# Side-chain swaps in a minibinder against starvation-inducible DNA-binding protein

The target was starvation-inducible DNA-binding protein, a member of the ferritin-like Dps family. The site lay on its helices, where nonpolar side chains sat among glutamates, lysines and histidines.

Target sequence: MSTTKKSPAANDAAGGIASALTGYVADTYVLMAKTQACHWNATGPGFIGMHQLTEAQYKELFIAVDELAERLRALGEPAPRGLTAMLDLATLDELEGKVDVAGAYRTLADDNTKIAARARELAEAAEEAEDIATHDMLVHRIEVHEKAAWLLRSHVA

Starting 64-residue minibinder: SDPLVRQYFRDMAQSYAERRDRHRAAYEAAERDGTGTEAQKAALLNGVALGQRIVAINEDLLRQ

Predicted starting complex, target first:
């Protein structure tokens, strides 16, 4: 089908931030699952550090996705209803193929960078809508994801 | 490696503790001043609880 990029600014004021936040919830969920998959499956030198780091990260993401989904509900929008819905709404891809520790670091660093950029776009939309609570949450997501990306990338530089 | 990962745990615990403390202070101010909706105050308390959970996760990892 056609590949039309979603524009957050094209949404109406009441439903615009909530609709865009739905996709962000999906990306957060996919990143959580992907981080956990790396935690289970990655092999190679540096395993213990990667295992501990990804544990901290997927546990933080689990808590964060719930906070974001509940904010979405408070804004009057349903949360994604299942795994197919999450993947359909997400911009992140699932983990593919074999993964070694270096590959896990690289893939997760790239994903954290992407989801931070998406949070930045949504934070601007939340600010325009004067949605202070959503804005605060998204600014915090930017901080978390940028720190995570830097740390993950540092292990493969 | 391990030193960078352990520093990350410390940084995350400190960052979320600071966020928790800001949410607690905001809640206490809203209670004192009679401002904010009940929903807004509940969200602040949820932020306190969230911060405490993540601090605990990272502190547990530092003990390993």
């Amino acid at each position: 089908m056609s590949t039309t990029k979603k524009s957050p600014a094209a949404n109406d004021a009441a439903g615009g931030i909530a609709s865009a936040l739905t996709g962000y919830v999906a990306d957060t969920y996919v990143l959580m699952a992907k981080t956990q998959a790396c935690h289970w499956n990655a092999t190679g030198p540096g395993f213990i550090g990667m295992h501990q780091l990804t544990e901290a990260q997927y546990k933080e993401l689990f808590i964060a996705v719930d906070e974001l989904a509940e904010r979405l509900r408070a804004l009057g929008e349903p949360a994604p209803r299942g795994l197919t819905a999450m993947l359909d709404l997400a911009t992140l891809d699932e983990l593919e193929g074999k993964v070694d520790v270096a590959g896990a670091y690289r893939t997760l660093a790239d994903d954290n960078t992407k989801i931070a950029a998406r949070a930045r776009e949504l934070a601007e939309a939340a600010e325009e809508a004067e949605d202070i609570a959503t804005h605060d949450m998204l600014v915090h997501r930017i901080e978390v994801h940028e720190k995570a990306a830097w740390l993950l990338r540092s292990h493969v530089a | 490696s391990d030193p960078l990962v352990r520093q990350y745990f410390r940084d995350m615990a400190q960052s979320y503790a600071e966020r928790r403390d800001r949410h607690r202070a905001a809640y206490e101010a809203a209670e004192r001043d009679g401002t904010g909706t009940e929903a807004q105050k509940a969200a602040l308390l949820n932020g306190v609880a969230l911060g405490q959970r993540i601090v605990a996760i990272n502190e547990d990892l530092l003990r390993q």

Every structure and binding effect described here was predicted by computation rather than measured. Each variant carried one swap and was compared with the parent sequence, meaning the best design up to that point.

## Arg53→Ala

Predicted binding held with Arg53→Ala, in the binder's second helix. Arginine had rested against target Ile63, which alanine hardly reached, so that contact appeared dispensable. The swap was not carried forward.

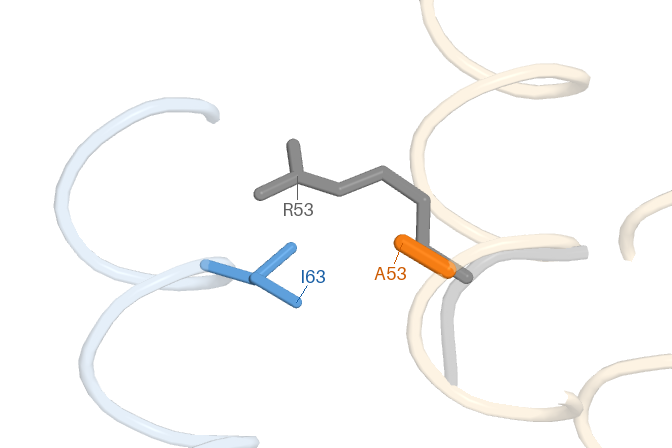
Arg53→Ala beside target Ile63, with the old side chain in gray, the new one in orange and the target in blue. The close-ups each come from a single predicted structure, whose polar contacts are dashed; the discussion ignores those that don't recur across predictions.

## Arg19→Gln

Versus the parent sequence, Arg19→Gln in the first helix was predicted to bind worse. Arginine had formed a salt bridge with target Glu67 and leaned on target His140. The variant could not be placed reliably on the target, but losing the charge pair was a plausible cause.

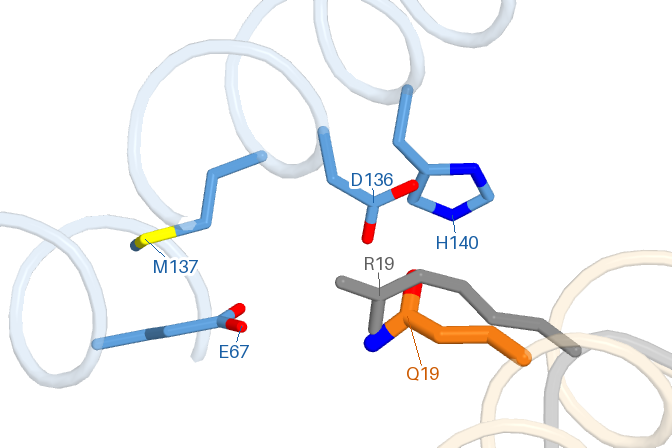
Arg19→Gln with target Glu67, Asp136, Met137 and His140.

## Ile54→Val

What Ile54→Val did, basically, was boost predicted binding. On the second helix, valine met target Glu60 and Ile63 just as isoleucine had. Elsewhere, binder Met12 reached target Val144, and binder Ser15 replaced Tyr16 in hydrogen bonding to target His140. Trimming one carbon may have let the helices settle differently. This variant became the parent sequence.

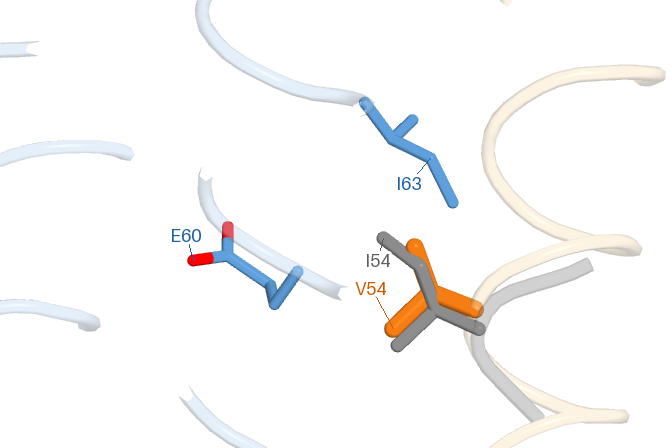
Ile54→Val with target Glu60 and Ile63.

## Asp11→Ala

The Asp11→Ala variant was expected to bind about as strongly as its parent, which stayed in place. This first-helix aspartate had formed a salt bridge with target Lys147, whereas alanine only grazed it. Exposed charge pairs often add little because water competes for them, and a new contact between binder Val5 and target Gly49 may also have compensated.

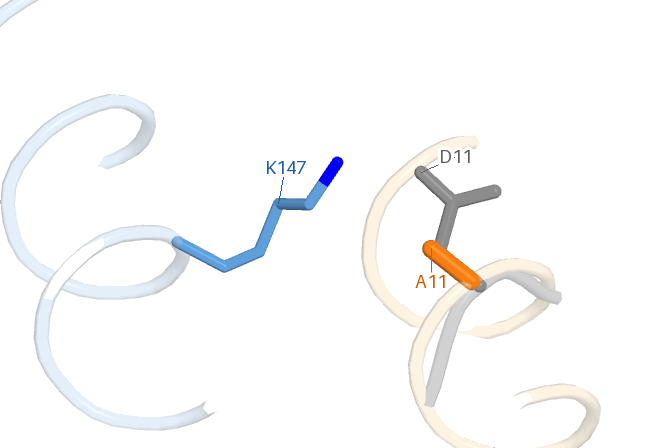
Asp11→Ala with target Lys147.

## Asp2→Asn

Introduced into the parent sequence, Asp2→Asn produced a large loss in predicted binding. Either residue, in the binder's N-terminal loop, hydrogen bonded to target His155, so the contacts did not explain the result. Since the side chains are similar in shape, the missing negative charge was a possible cause.

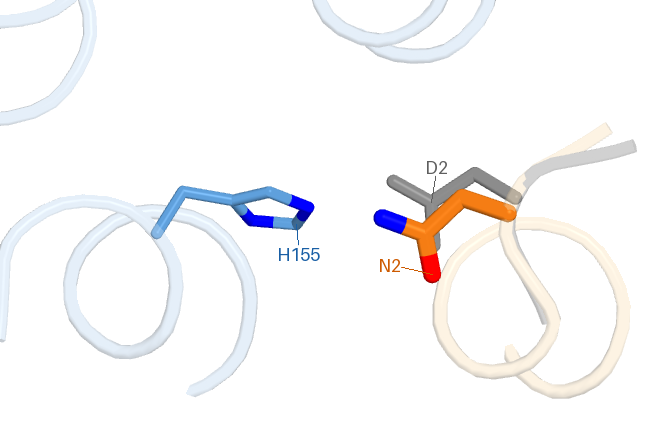
Asp2→Asn with target His155.

## Phe9→Trp

Computed binding worsened with Phe9→Trp, in the first helix. Phenylalanine had covered target Gln52 and Ala56, but tryptophan kept only Gln52. Binder Val5 also reached that glutamine, while binder Asp11 lost its packing against target Lys147. The larger ring seemed a poorer fit for this patch.

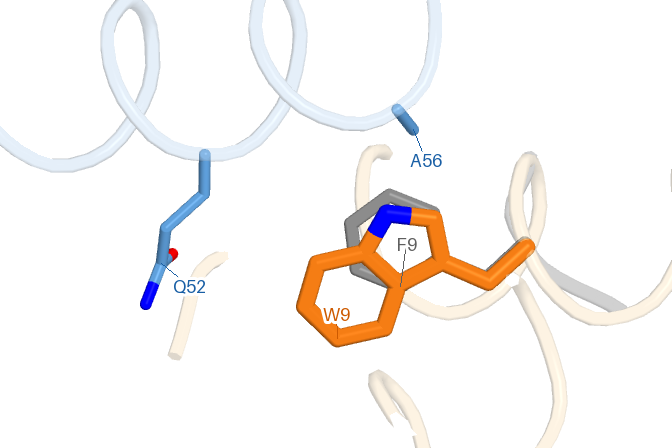
Phe9→Trp with target Gln52 and Ala56.

## Tyr16→His

Compared with the parent sequence, Tyr16→His was modelled as binding worse. The first-helix tyrosine had lain against target Glu60 and His140 and hydrogen bonded to target Glu60 and Arg141. Histidine touched and hydrogen bonded to His140 alone, and binder Ser15 lost its own bond there, although binder Phe9 gained target Leu53. The shorter side chain apparently could not span the target's helices.

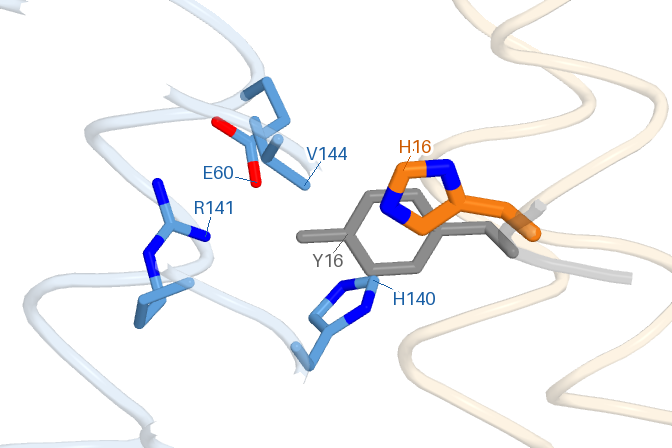
Tyr16→His with target Glu60, His140, Arg141 and Val144.

## Ser1→Asn

Ser1→Asn essentially left predicted binding as it was. Neither residue made lasting contact from the tip of the binder's loop. A hydrogen bond appeared between binder Asn46 and target Glu70 without evident benefit, and the parent sequence was retained.

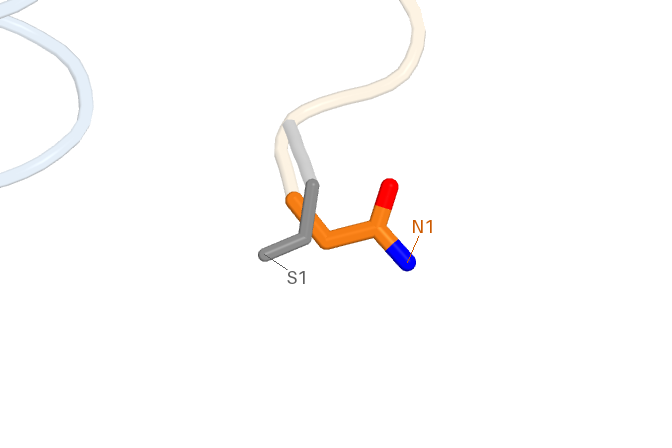
Ser1→Asn, with no target residue near enough to show.

## Phe9→Asp

The Phe9→Asp variant was predicted to bind far less strongly. No dependable arrangement of the complex emerged. The swap removed the ring that had covered target Gln52 and Ala56, and presumably put a charge where shedding water would be costly. Together with the tryptophan result, this suggested a preference for a nonpolar ring of moderate size.

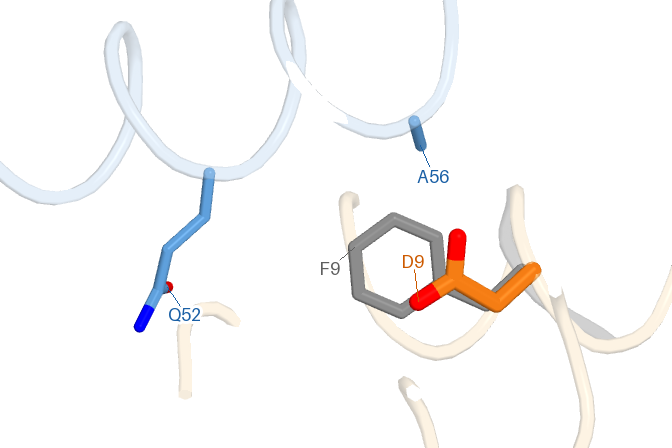
Phe9→Asp with target Gln52 and Ala56.

## Leu50→Asn

Placed in the parent sequence, Leu50→Asn produced a large gain in computed binding. The second-helix leucine had pressed against target Ile63 and Glu67. Asparagine kept the Ile63 contact and hydrogen bonded to Glu67, probably suiting that carboxylate better than a hydrocarbon had.

Binder Tyr16 and Asn46 also gained hydrogen bonds to target His140 and Glu70, respectively, while binder Ser15 lost its bonds to target His140 and Glu143. The variant became the parent sequence, carrying Asn50 and Val54.

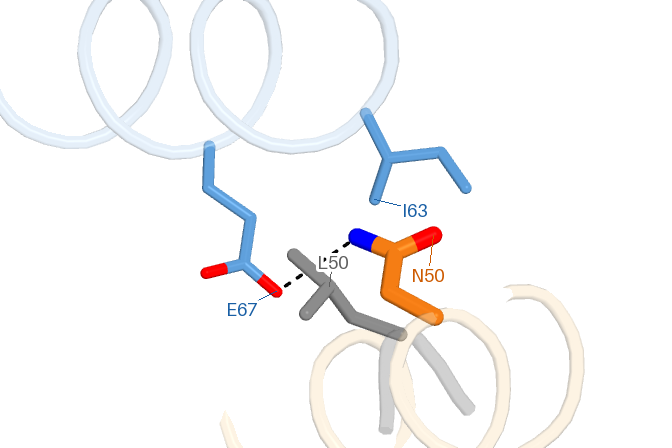
Leu50→Asn with target Ile63 and Glu67.

## Val54→Met

Predicted binding worsened sharply with Val54→Met. Methionine touched the same target residues, Glu60 and Ile63, so the contacts offered no explanation. With valine ahead of both isoleucine and methionine, the position seemed to favor a compact side chain.

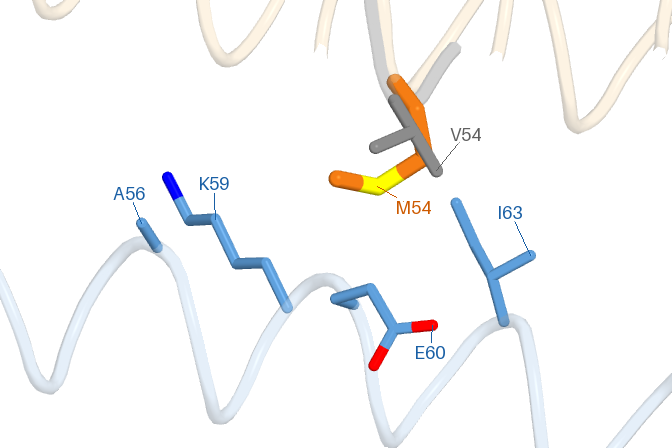
Val54→Met with target Ala56, Lys59, Glu60 and Ile63.

## Arg19→Val

Versus the parent sequence, Arg19→Val was computed to bind far worse. Valine still touched target His140 but could not form the salt bridge with target Glu67, and the hydrogen bond to His140 shifted from binder Tyr16 to Ser15. As with glutamine, the result pointed to a need for arginine's charge and reach.

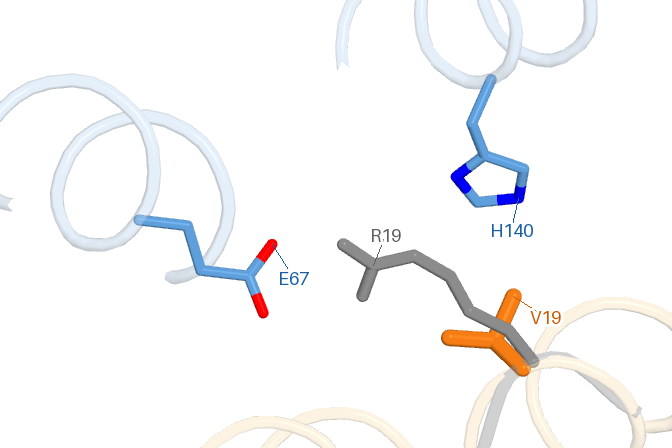
Arg19→Val with target Glu67 and His140.

## Tyr8→Asn

What Tyr8→Asn did was reduce predicted binding. From the first helix, tyrosine had stretched across target Leu53, Gln57, Lys147 and Leu151, whereas asparagine reached only Leu151. A small polar amide was probably unable to replace the broad face of the ring.

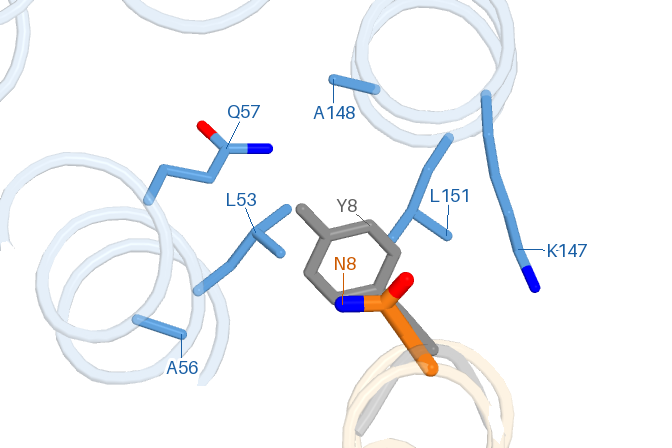
Tyr8→Asn with target Leu53, Gln57, Lys147, Leu151 and their neighbors.

## Met12→Trp

The Met12→Trp variant was expected to bind much less strongly. Methionine, on the first helix, had lain against target Glu60 and Val144, while tryptophan met Val144 and Lys147. Binder Tyr8 lost target Gln57 and binder Val54 lost target Ile63, suggesting that the rigid ring disturbed the surrounding fit.

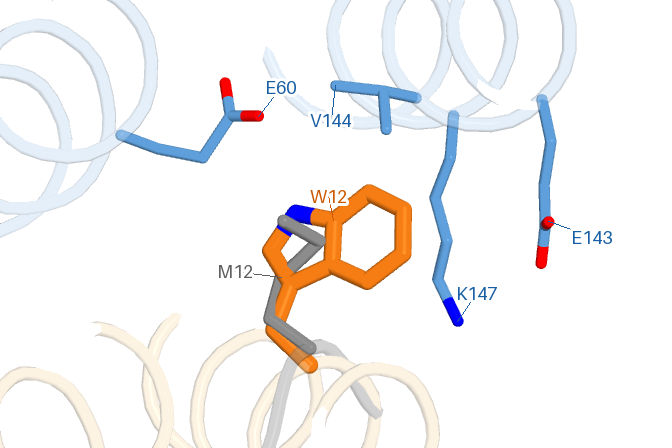
Met12→Trp with target Glu60, Glu143, Val144 and Lys147.

## Met12→Tyr

Introduced into the parent sequence, Met12→Tyr caused a large drop in modelled binding. Despite its size, tyrosine only brushed target Glu60 and Val144. Methionine's flexible chain may have followed a contour that a flat ring could not.

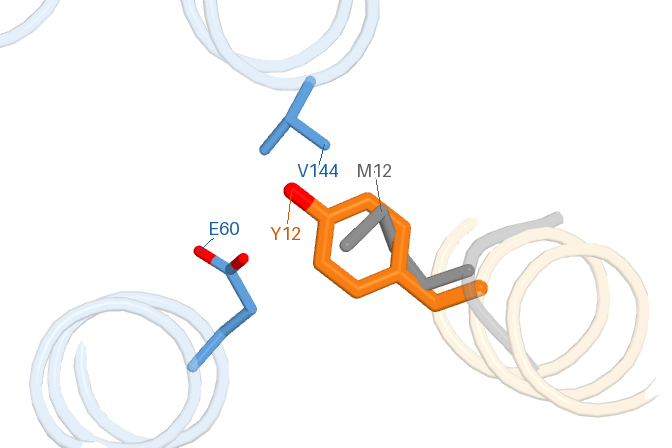
Met12→Tyr with target Glu60 and Val144.

## Ser15→Met

Predicted binding improved with Ser15→Met, in the first helix. In this parent, serine had scarcely reached target His140 and Glu143. Methionine lay along both and extended to target Val144 and Lys147, while binder Val5 gained target Gly49. The longer chain likely filled unused space, since even charged residues offer carbon surfaces for packing. Met15 joined Asn50 and Val54 in the parent sequence.

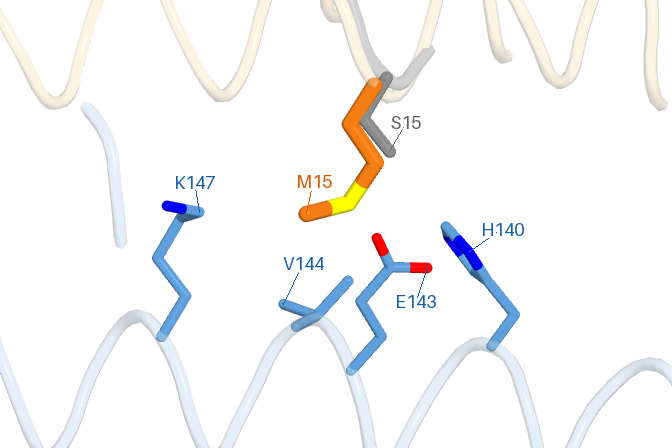
Ser15→Met with target His140, Glu143, Val144 and Lys147.

## Asp2→Glu

Against the parent sequence, Asp2→Glu was predicted to bind about equally well. Glutamate gave up the hydrogen bond to target His155 and found no stable partner. Binder Leu4 and Val5 lost target His155 and Gly49, respectively, while binder Phe9 gained target Leu53. Set beside the asparagine variant, this suggested that negative charge mattered more than the hydrogen bond. The parent kept aspartate.

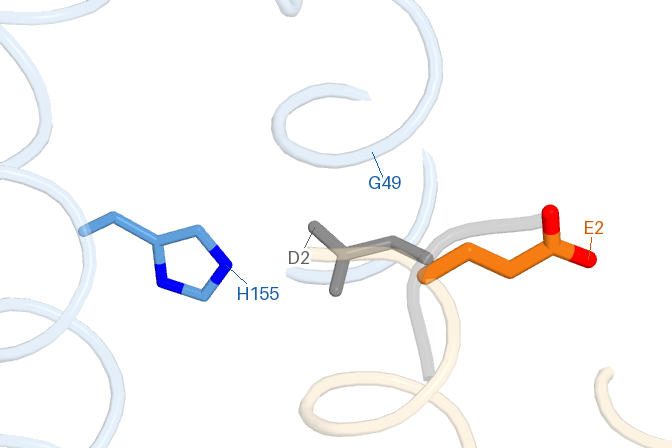
Asp2→Glu with target Gly49 and His155.

## Met12→Trp alongside Met15

With Met15 now present, the Met12→Trp variant was predicted to bind less strongly. Methionine had touched target Val144, and tryptophan added target Lys147, Ala148 and Leu151. Binder Leu4 and Tyr8 gained target Ser154 and Ala56, respectively, but binder Tyr8 and Met15 both lost Lys147. The ring seemed to win its contacts at its neighbors' expense, and it was not kept.

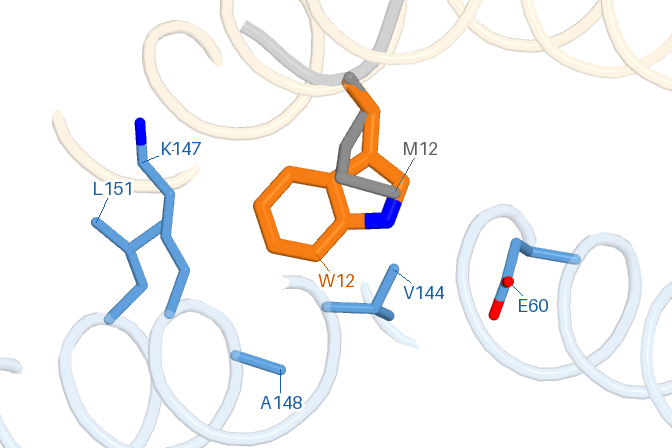
Met12→Trp with target Glu60, Val144, Lys147, Ala148 and Leu151.

## The resulting design

The best design combined Ser15→Met, Leu50→Asn and Ile54→Val. It was predicted to bind far better than the start, with a confidently modelled interface.

Final sequence: SDPLVRQYFRDMAQMYAERRDRHRAAYEAAERDGTGTEAQKAALLNGVANGQRVVAINEDLLRQ

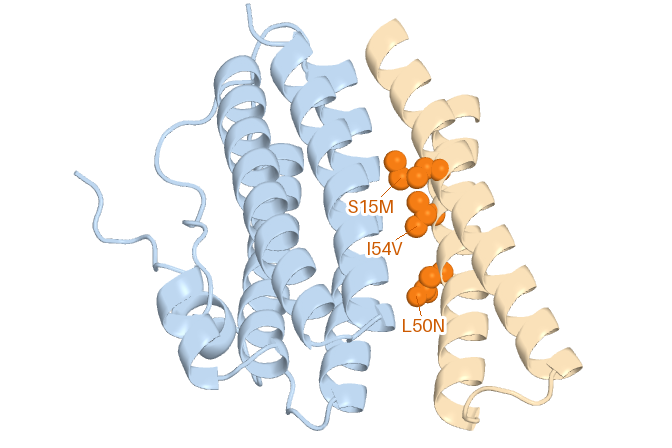
The whole final complex, with the target in pale blue, the binder in pale orange and the side chains that differ from the start as orange spheres.

## What this target wanted from a binder

On the binder's first helix, the predictions favored aromatic rings at particular places: Tyr8 across target Leu53 and Leu151, Phe9 over target Gln52 and Ala56, and Tyr16 between target Glu60 and His140. They preferred flexible methionines at binder positions 12 and 15, beside target Val144.

Target Glu67 was best served by a positive Arg19 and, from the second helix, a hydrogen-bonding Asn50. A compact Val54 suited target Glu60 and Ile63, and the binder's loop did best with an acidic residue at position 2. Binder positions 1, 11 and 53 tolerated the swaps tried.

The predictions argued against bulky rings at binder position 12, longer chains at 54, neutral replacements at 2 or 19, smaller residues at 8 or 16, and either a larger ring or an acid at 9.